Interviewer: The target is an acyl carrier protein from Faecalibacterium: MERAEIISQITAILEDVAEVSPEDVTESSVLMDDLDLSSMEILTIVADLEETFGLRIPEKELRNFVTMGDLVDYLAANVG

The starting binder is an antibody Fv: VH: EVTLKESGPALVKPTQTLTLTCTFSGFSLNAKVMGVGWIRQPPGKALEWLANIHWNDDKYYNPSLKNRLTISKDTSKNQVVLTMTNMDPVDTATYYCARIEIDLLNVWGQGTMVTVSS VL: DIQMTQSPSSLSASVGDRVTITCLASEDIEKFLAWYQQKPGKAPKLLIYAAEILKSGVPSRFSGSGSGTDYTLTISSLQPEDFATYYCQQSYDDPWTFGGGTKVEIK

Backbone model:
């Protein structure tokens, strides 16, 4: 799956779950402090990503998801 | 607003057991990725991690103190309890509890000073 | 156990100075490193996490950098309210460990 498509899907979920404007999102955007996401919102976003991409994300991985780019990198590496 | 407050005795005699309670508000230990940690600081010295307890009841202890520490939670009361046995004057310190969110100690209580002396 | 070696243990600086504090981990901690500020009589306050991410509300004169075993906290232009003790802390593996602290004092 292409990186641009992954970014588009994540951005749509961010807008839906947390009302984050797509214009405010770059790969360097910090999920908690730039996008103002709570840990509960991040859990909801991860659950939506699991459904959208048909994969399971271990809870241990949550500490690795600091920026938008971290999410994109994980999905690019794990979506077959 | 997330807050935590430590309570317990200010003075403990050597060999006694210290029991400290952390009472918190603004979050729940039933929520995934939440936890509470205990950290101490002897006067004029560095911070030392003691123990963590997590939402799923996982518990972690400083190995240098492992046989002396017990941590437990009462999620319905928003409390975490730390017990430390066989207190010694070198254990004199300010004891803090702090919220763990994922792996971050991001909100700390004000601390409680515990003096161990005869 | 991962040992965190912080240097210097203390430093004296003037308002407006650039201050650099280093933290060395005994093994690769993959940027699972936080920096705390502690003023006398107060609890520590989280400044930086993931080695380089500023906590919301922390002034931009603070920055963190590093990877692997070598990490740095920089204050680009020291202010009167920055005179404090700073601690690094790793959360890569248990037990969680802190550096010995760096006391930043007025020259």
């Amino acid at each position: 799956m292409e990186r641009a498509e992954i970014i588009s899907q994540i951005t749509a979920i961010l807008e839906d779950v947390a009302e984050v404007s797509p214009e405010d999102v770059t790969e360097s955007s910090v999920l908690m402090d730039d996008l103002d996401l709570s840990s509960m919102e991040i859990l909801t976003i991860v659950a939506d990503l699991e459904e959208t991409f048909g994969l399971r994300i271990p809870e241990k991985e949550l500490r690795n998801f600091v920026t938008m780019g971290d999410l994109v990198d994980y999905l690019a590496a794990n979506v077959g | 607003e997330v807050t935590l407050k430590e309570s317990g005795p200010a003075l403990v005699k050597p060999t006694q057991t210290l029991t400290l309670t952390c009472t918190f508000s603004g979050f729940s230990l039933n929520a995934k990725v939440m936890g509470v940690g205990w950290i101490r600081q002897p006067p004029g010295k560095a911070l030392e991690w003691l123990a963590n307890i997590h939402w799923n009841d996982d518990k972690y202890y400083n190995p240098s103190l492992k046989n002396r520490l017990t941590i437990s939670k009462d999620t319905s009361k928003n409390q975490v309890v730390l017990t430390m046995t066989n207190m010694d004057p070198v254990d004199t310190a300010t004891y803090y509890c702090a919220r763990i969110e994922i792996d971050l100690l991001n909100v700390w209580g004000q601390g409680t000073m515990v003096t161990v002396s005869s | 156990d991962i040992q965190m070696t912080q240097s210097p243990s203390s430093l004296s600086a003037s308002v407006g100075d650039r201050v650099t504090i280093t933290c060395l981990a005994s093994e690769d901690i993959e940027k699972f490193l936080a920096w705390y500020q502690q003023k006398p009589g107060k609890a520590p306050k989280l400044l930086i996490y993931a080695a380089e991410i500023l906590k919301s509300g922390v002034p931009s004169r603070f920055s963190g950098s590093g990877s692997g075993t070598d990490y740095t906290l920089t204050i680009s232009s020291l202010q009167p309210e920055d005179f404090a003790t700073y601690y690094c802390q790793q959360s890569y593996d248990d037990p969680w460990t802190f550096g010995g602290g760096t006391k930043v004092e007025i020259k």

Where do they meet?

Designer: The complexes are modelled, so every structure and binding outcome is a prediction rather than a measurement. HC and LC mark the binder's heavy and light chains, each numbered sequentially. The heavy chain meets the target's helical residues S39, L43, E59, L62 and R63. The light chain also reaches R63, along with helical D33 and loop residues V30 and V66.

Interviewer: HC D103, in CDR-H3, rests against target R63. What is the net effect of HC D103->G?

Designer: A large predicted loss of binding, with no reliable pose. Glycine removes a negative charge beside the arginine and may also loosen the loop.

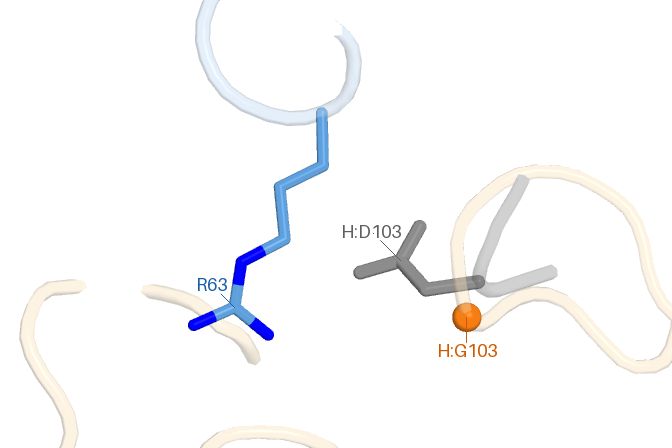
HC D103->G overlaid on the earlier pose near target R63, with the old side chain gray, the new residue orange and the target blue. Each close-up shows one of several predicted models, with close polar atoms joined by dashes; the description keeps to bonds found in a majority of the models.

Interviewer: HC E101 hydrogen-bonds to target S39, and LC F32 lies against target R63. With HC E101->R and LC F32->Y, which way would binding move?

Designer: Sharply downward, most likely, and the placement becomes uncertain. Either the charge reversal or the added hydroxyl could be responsible.

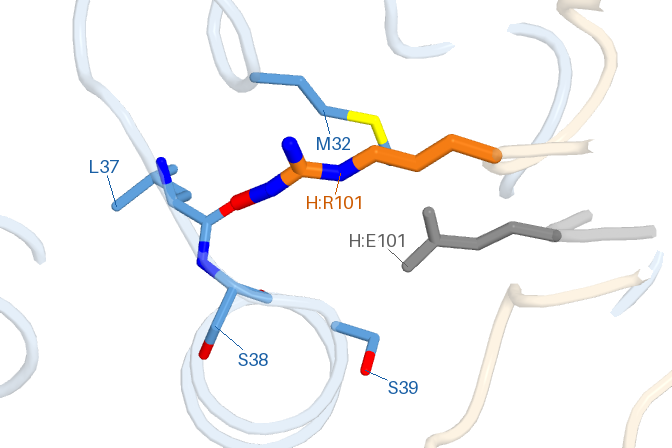
HC E101->R with target M32, L37, S38 and S39.

Interviewer: LC E30, in CDR-L1, has no stable target contact. Does LC E30->S weaken or strengthen the grip?

Designer: It weakens the predicted grip greatly and leaves the pose unresolved. The contacts don't explain why.

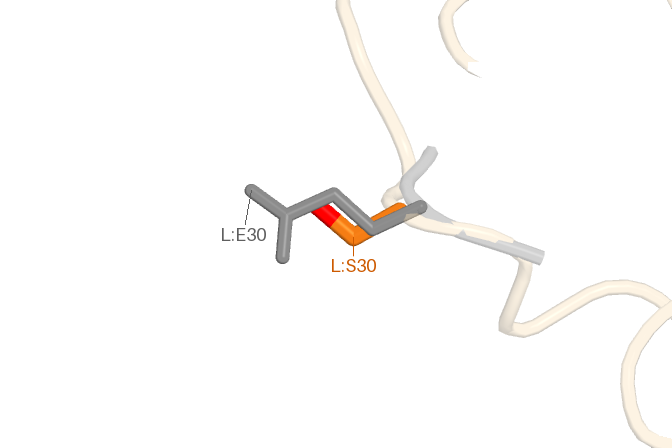
LC E30->S, with no target residue close enough to show.

Interviewer: LC I53, in CDR-L2, covers target V30 and V66. Does LC I53->Y, together with LC F32->Y beside target R63, raise, lower or preserve binding?

Designer: It lowers predicted binding severely. Without a dependable structure, this mutant alone can't tell us which tyrosine is at fault.

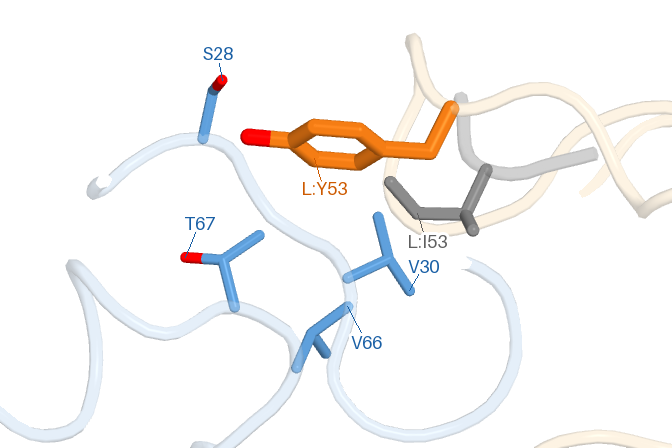
LC I53->Y with target S28, V30, V66 and T67.

Interviewer: HC V33, in CDR-H1, only grazes target S39 and L62. Is HC V33->I with LC F32->Y favourable or unfavourable?

Designer: Strongly unfavourable in the prediction, with no settled pose. LC F32->Y recurs in these losses, so its hydroxyl may fit poorly beside target R63.

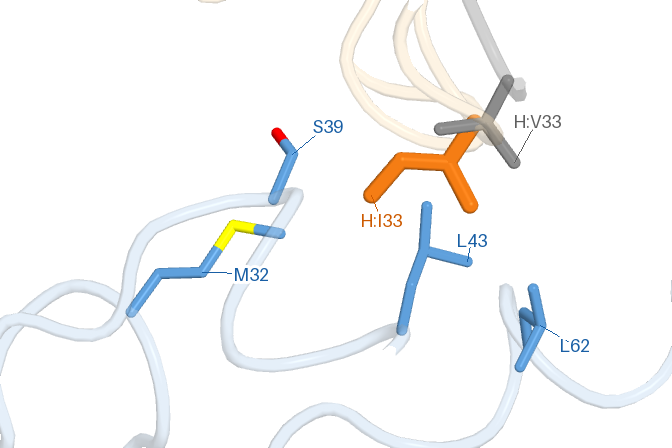
HC V33->I with target M32, S39, L43 and L62.

Interviewer: Framework residue LC Y49 presses against target D33 and hydrogen-bonds to it. Is LC Y49->A a gain-of-binding mutant?

Designer: No, it is predicted to lose heavily, and no clear pose emerges. Alanine lacks both the ring and the hydroxyl that probably hold the aspartate.

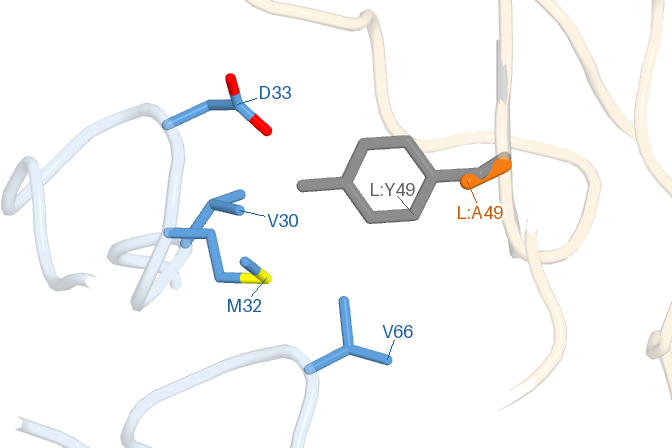
LC Y49->A overlaid on the earlier pose, with target V30, M32, D33 and V66.

Interviewer: LC S91, in CDR-L3, makes a backbone hydrogen bond with target R63. What is the net effect of LC S91->T plus LC Y49->W beside target D33?

Designer: A large computed loss, with uncertain geometry. Tryptophan may not reproduce tyrosine's hydrogen bond, or branched threonine may strain the loop.

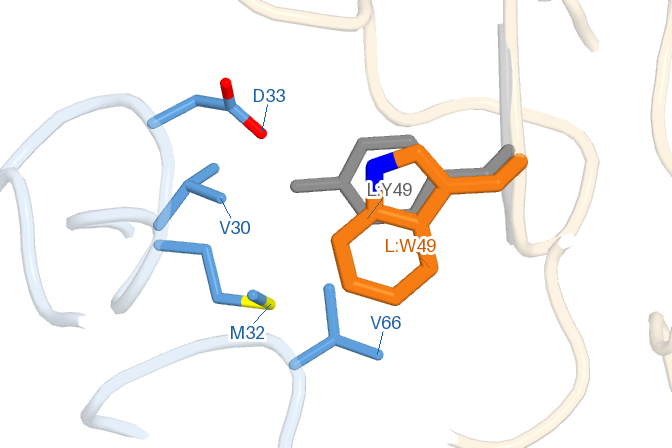
LC Y49->W overlaid on the earlier pose, with target V30, M32, D33 and V66.

Interviewer: Suppose LC Y49->K replaces that tyrosine with a positive charge near target D33. Where would binding go?

Designer: Far downward, most likely, and no trustworthy pose forms. An opposite charge apparently cannot substitute for tyrosine's shape and hydroxyl.

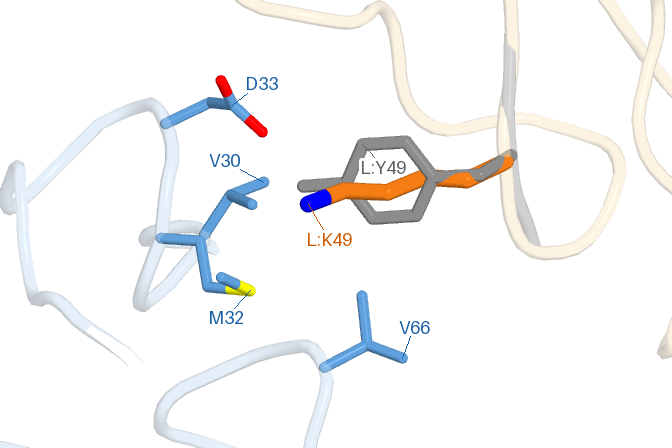
LC Y49->K overlaid on the earlier pose, with target V30, M32, D33 and V66.

Interviewer: LC Y92 also has a backbone hydrogen bond with target R63. Does LC Y92->D, combined with HC V33->I near target S39 and L62, weaken or strengthen the grip?

Designer: It weakens the modelled grip, though less drastically, and the new contacts are unclear. Losing the ring might unsettle CDR-L3, but the two mutations aren't separated.

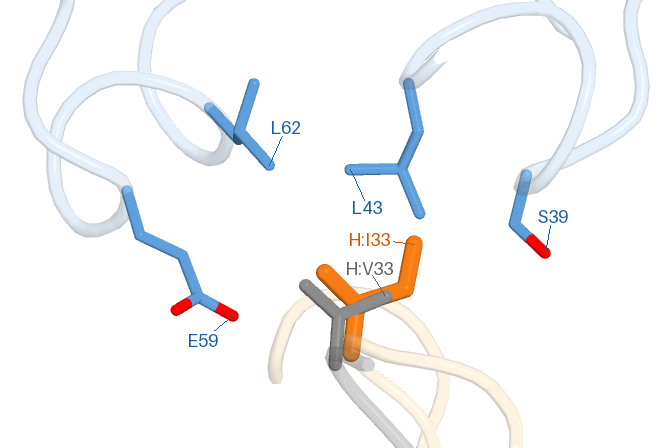
HC V33->I with target S39, L43, E59 and L62.

Interviewer: HC I102, in CDR-H3, nestles against target L62 and R63. Does HC I102->E raise, lower or preserve binding?

Designer: It lowers predicted binding steeply, without a convincing pose, so the start remains the best design so far. Burying a charge against leucine probably costs more than the nearby arginine repays.

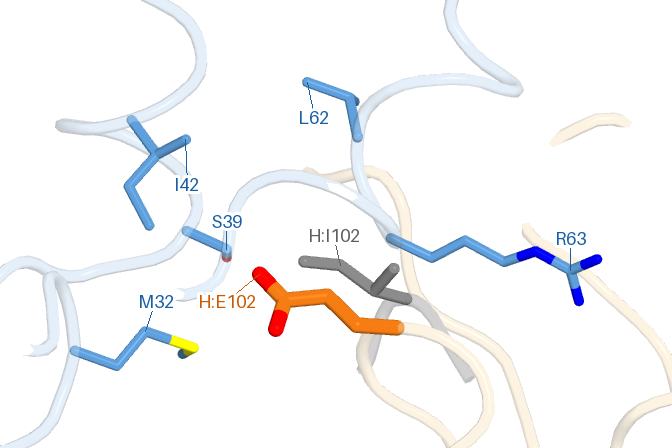
HC I102->E overlaid on the earlier pose, with target M32, S39, I42, L62 and R63.

Interviewer: Is LC I53->Y alone, at the contact with target V30 and V66, favourable or unfavourable?

Designer: Favourable, by prediction, and it is carried forward. Tyrosine keeps both valine contacts and reaches target T67, probably covering more of the loop surface. That points to LC F32->Y as the problem when the two are paired.

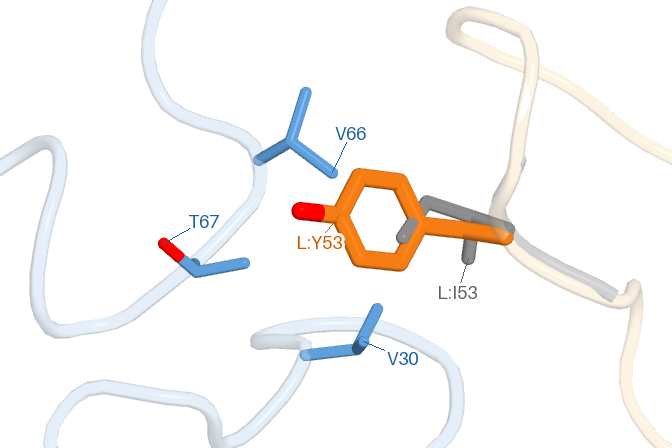
LC I53->Y with target V30, V66 and T67.

Interviewer: HC W55, in CDR-H2, leans on target E59. Should HC W55->Y count as a gain-of-binding mutation?

Designer: Yes, it gains predicted binding and joins the best design so far. Tyrosine keeps the contact and adds a hydrogen bond to E59, the likely benefit, since a hydroxyl pairs well with a carboxylate. HC V33 now meets E59 too.

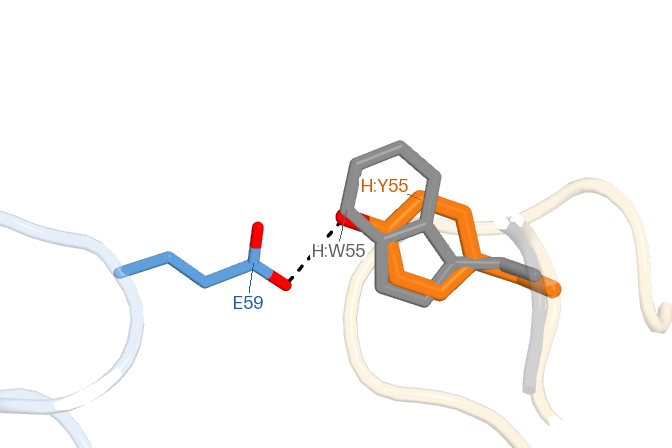
HC W55->Y with target E59.

Interviewer: LC L54, in CDR-L2, just brushes target D33. What is the net effect of LC L54->Y?

Designer: A large predicted loss, with the pose in doubt. Contacts don't explain it, though the larger ring might distort a loop whose other residues engage the target.

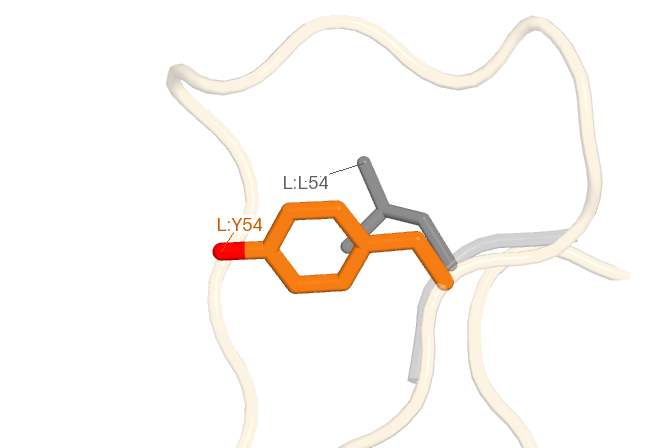
LC L54->Y, with no target residue close enough to show.

Interviewer: LC S91 has its backbone bond to target R63, while LC D94 has no lasting contact. Which way would LC S91->Y with LC D94->Y move binding?

Designer: Upward, most likely, and both are kept. The backbone bond persists, LC Y94 makes no steady contact, and HC E101 loses a contact with target M32. None of this explains the gain, and neither mutation can take sole credit.

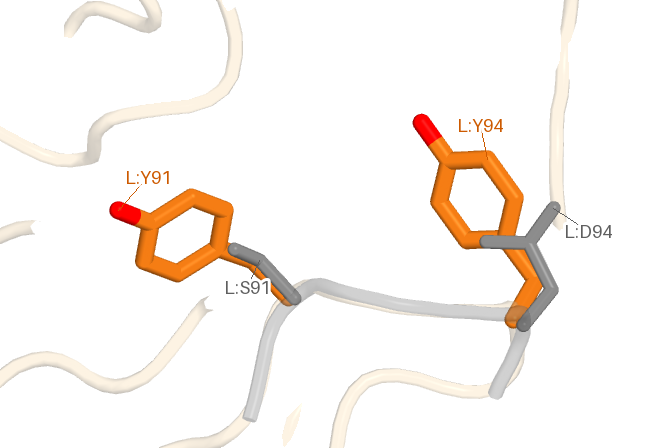
LC S91->Y and LC D94->Y, with no target residue close enough to show.

Interviewer: HC K32 lies along target L43 and E59, and LC S56 touches target D33 with a backbone hydrogen bond. Do HC K32->Y and LC S56->N weaken or strengthen the grip?

Designer: They weaken the predicted grip, so neither stays. Both positions keep their contacts and HC Y32 adds target L62, but HC E101 loses its hydrogen bond and packing with target S39. That loss may outweigh the added contact.

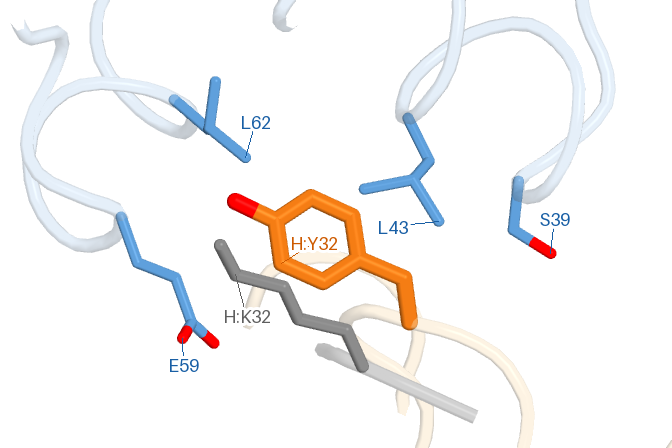
HC K32->Y with target S39, L43, E59 and L62.

Interviewer: In the best design so far, HC D103 forms a salt bridge with target R63. Does HC D103->E raise, lower or preserve binding?

Designer: It roughly preserves computed binding, so aspartate stays. Glutamate keeps the bridge and lies against R63, while HC E101 picks up target M32 and HC I102 target S39. Charge seems to matter more here than length.

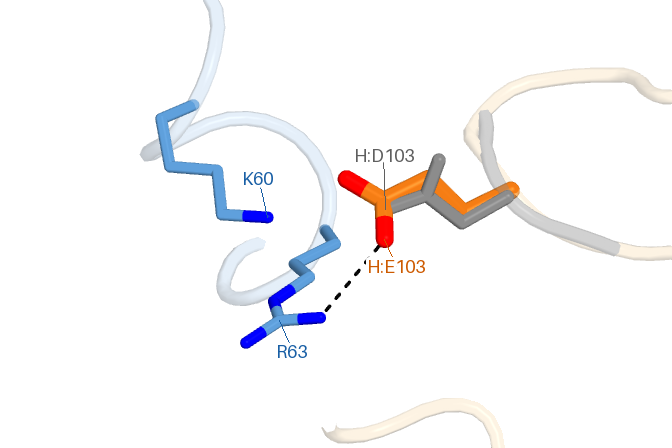
HC D103->E with target K60 and R63.

Interviewer: LC K55 sits against target D33 in a salt bridge. Is LC K55->Q favourable or unfavourable?

Designer: Very unfavourable, as modelled. Glutamine hardly reaches D33, and LC S56 loses its packing there too. The charge pair probably anchors this stretch of CDR-L2.

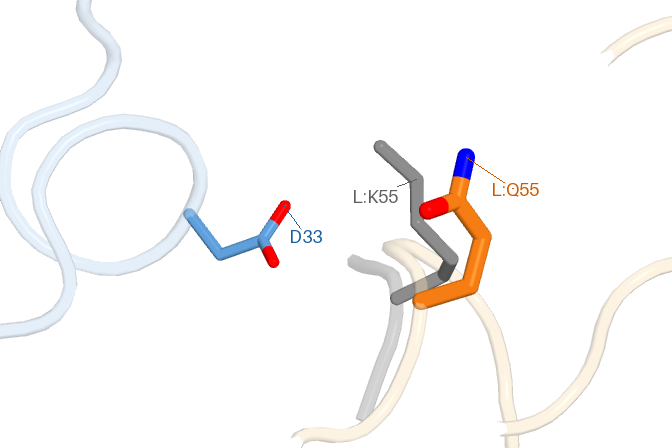
LC K55->Q with target D33.

Interviewer: Which design ranks best overall?

Designer: The one carrying HC W55->Y, LC I53->Y, LC S91->Y and LC D94->Y, predicted to bind far better than the start: VH: EVTLKESGPALVKPTQTLTLTCTFSGFSLNAKVMGVGWIRQPPGKALEWLANIHYNDDKYYNPSLKNRLTISKDTSKNQVVLTMTNMDPVDTATYYCARIEIDLLNVWGQGTMVTVSS VL: DIQMTQSPSSLSASVGDRVTITCLASEDIEKFLAWYQQKPGKAPKLLIYAAEYLKSGVPSRFSGSGSGTDYTLTISSLQPEDFATYYCQQYYDYPWTFGGGTKVEIK

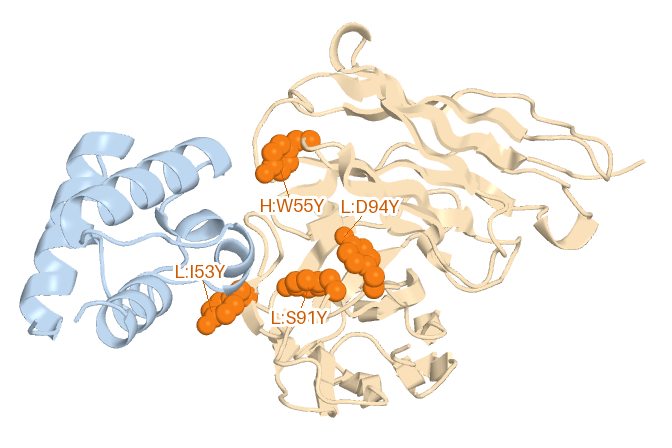
The whole final complex, with the target pale blue, the binder pale orange and the side chains that differ from the start as orange spheres.

Interviewer: What does this target want from a binder?

Designer: At target D33, the predictions favour tyrosine at LC 49 and a positive lysine at LC 55. Around target L62 and R63, they favour hydrophobic HC I102, either acidic residue at HC 103 and probably phenylalanine at LC 32, with backbone hydrogen bonds from LC 91 and 92. Tyrosine suits HC 55, where it bonds to target E59, and LC 53, where it spans target V30, V66 and T67. The tyrosines at LC 91 and 94 are favoured as a pair, and the bond from HC E101 to target S39 looks worth keeping.

The predictions argue against removing the charges that face target D33 and R63, putting an acid at HC 102, or replacing LC Y49. They also urge caution at LC E30 and LC L54, where mutations are costly despite little or no direct contact.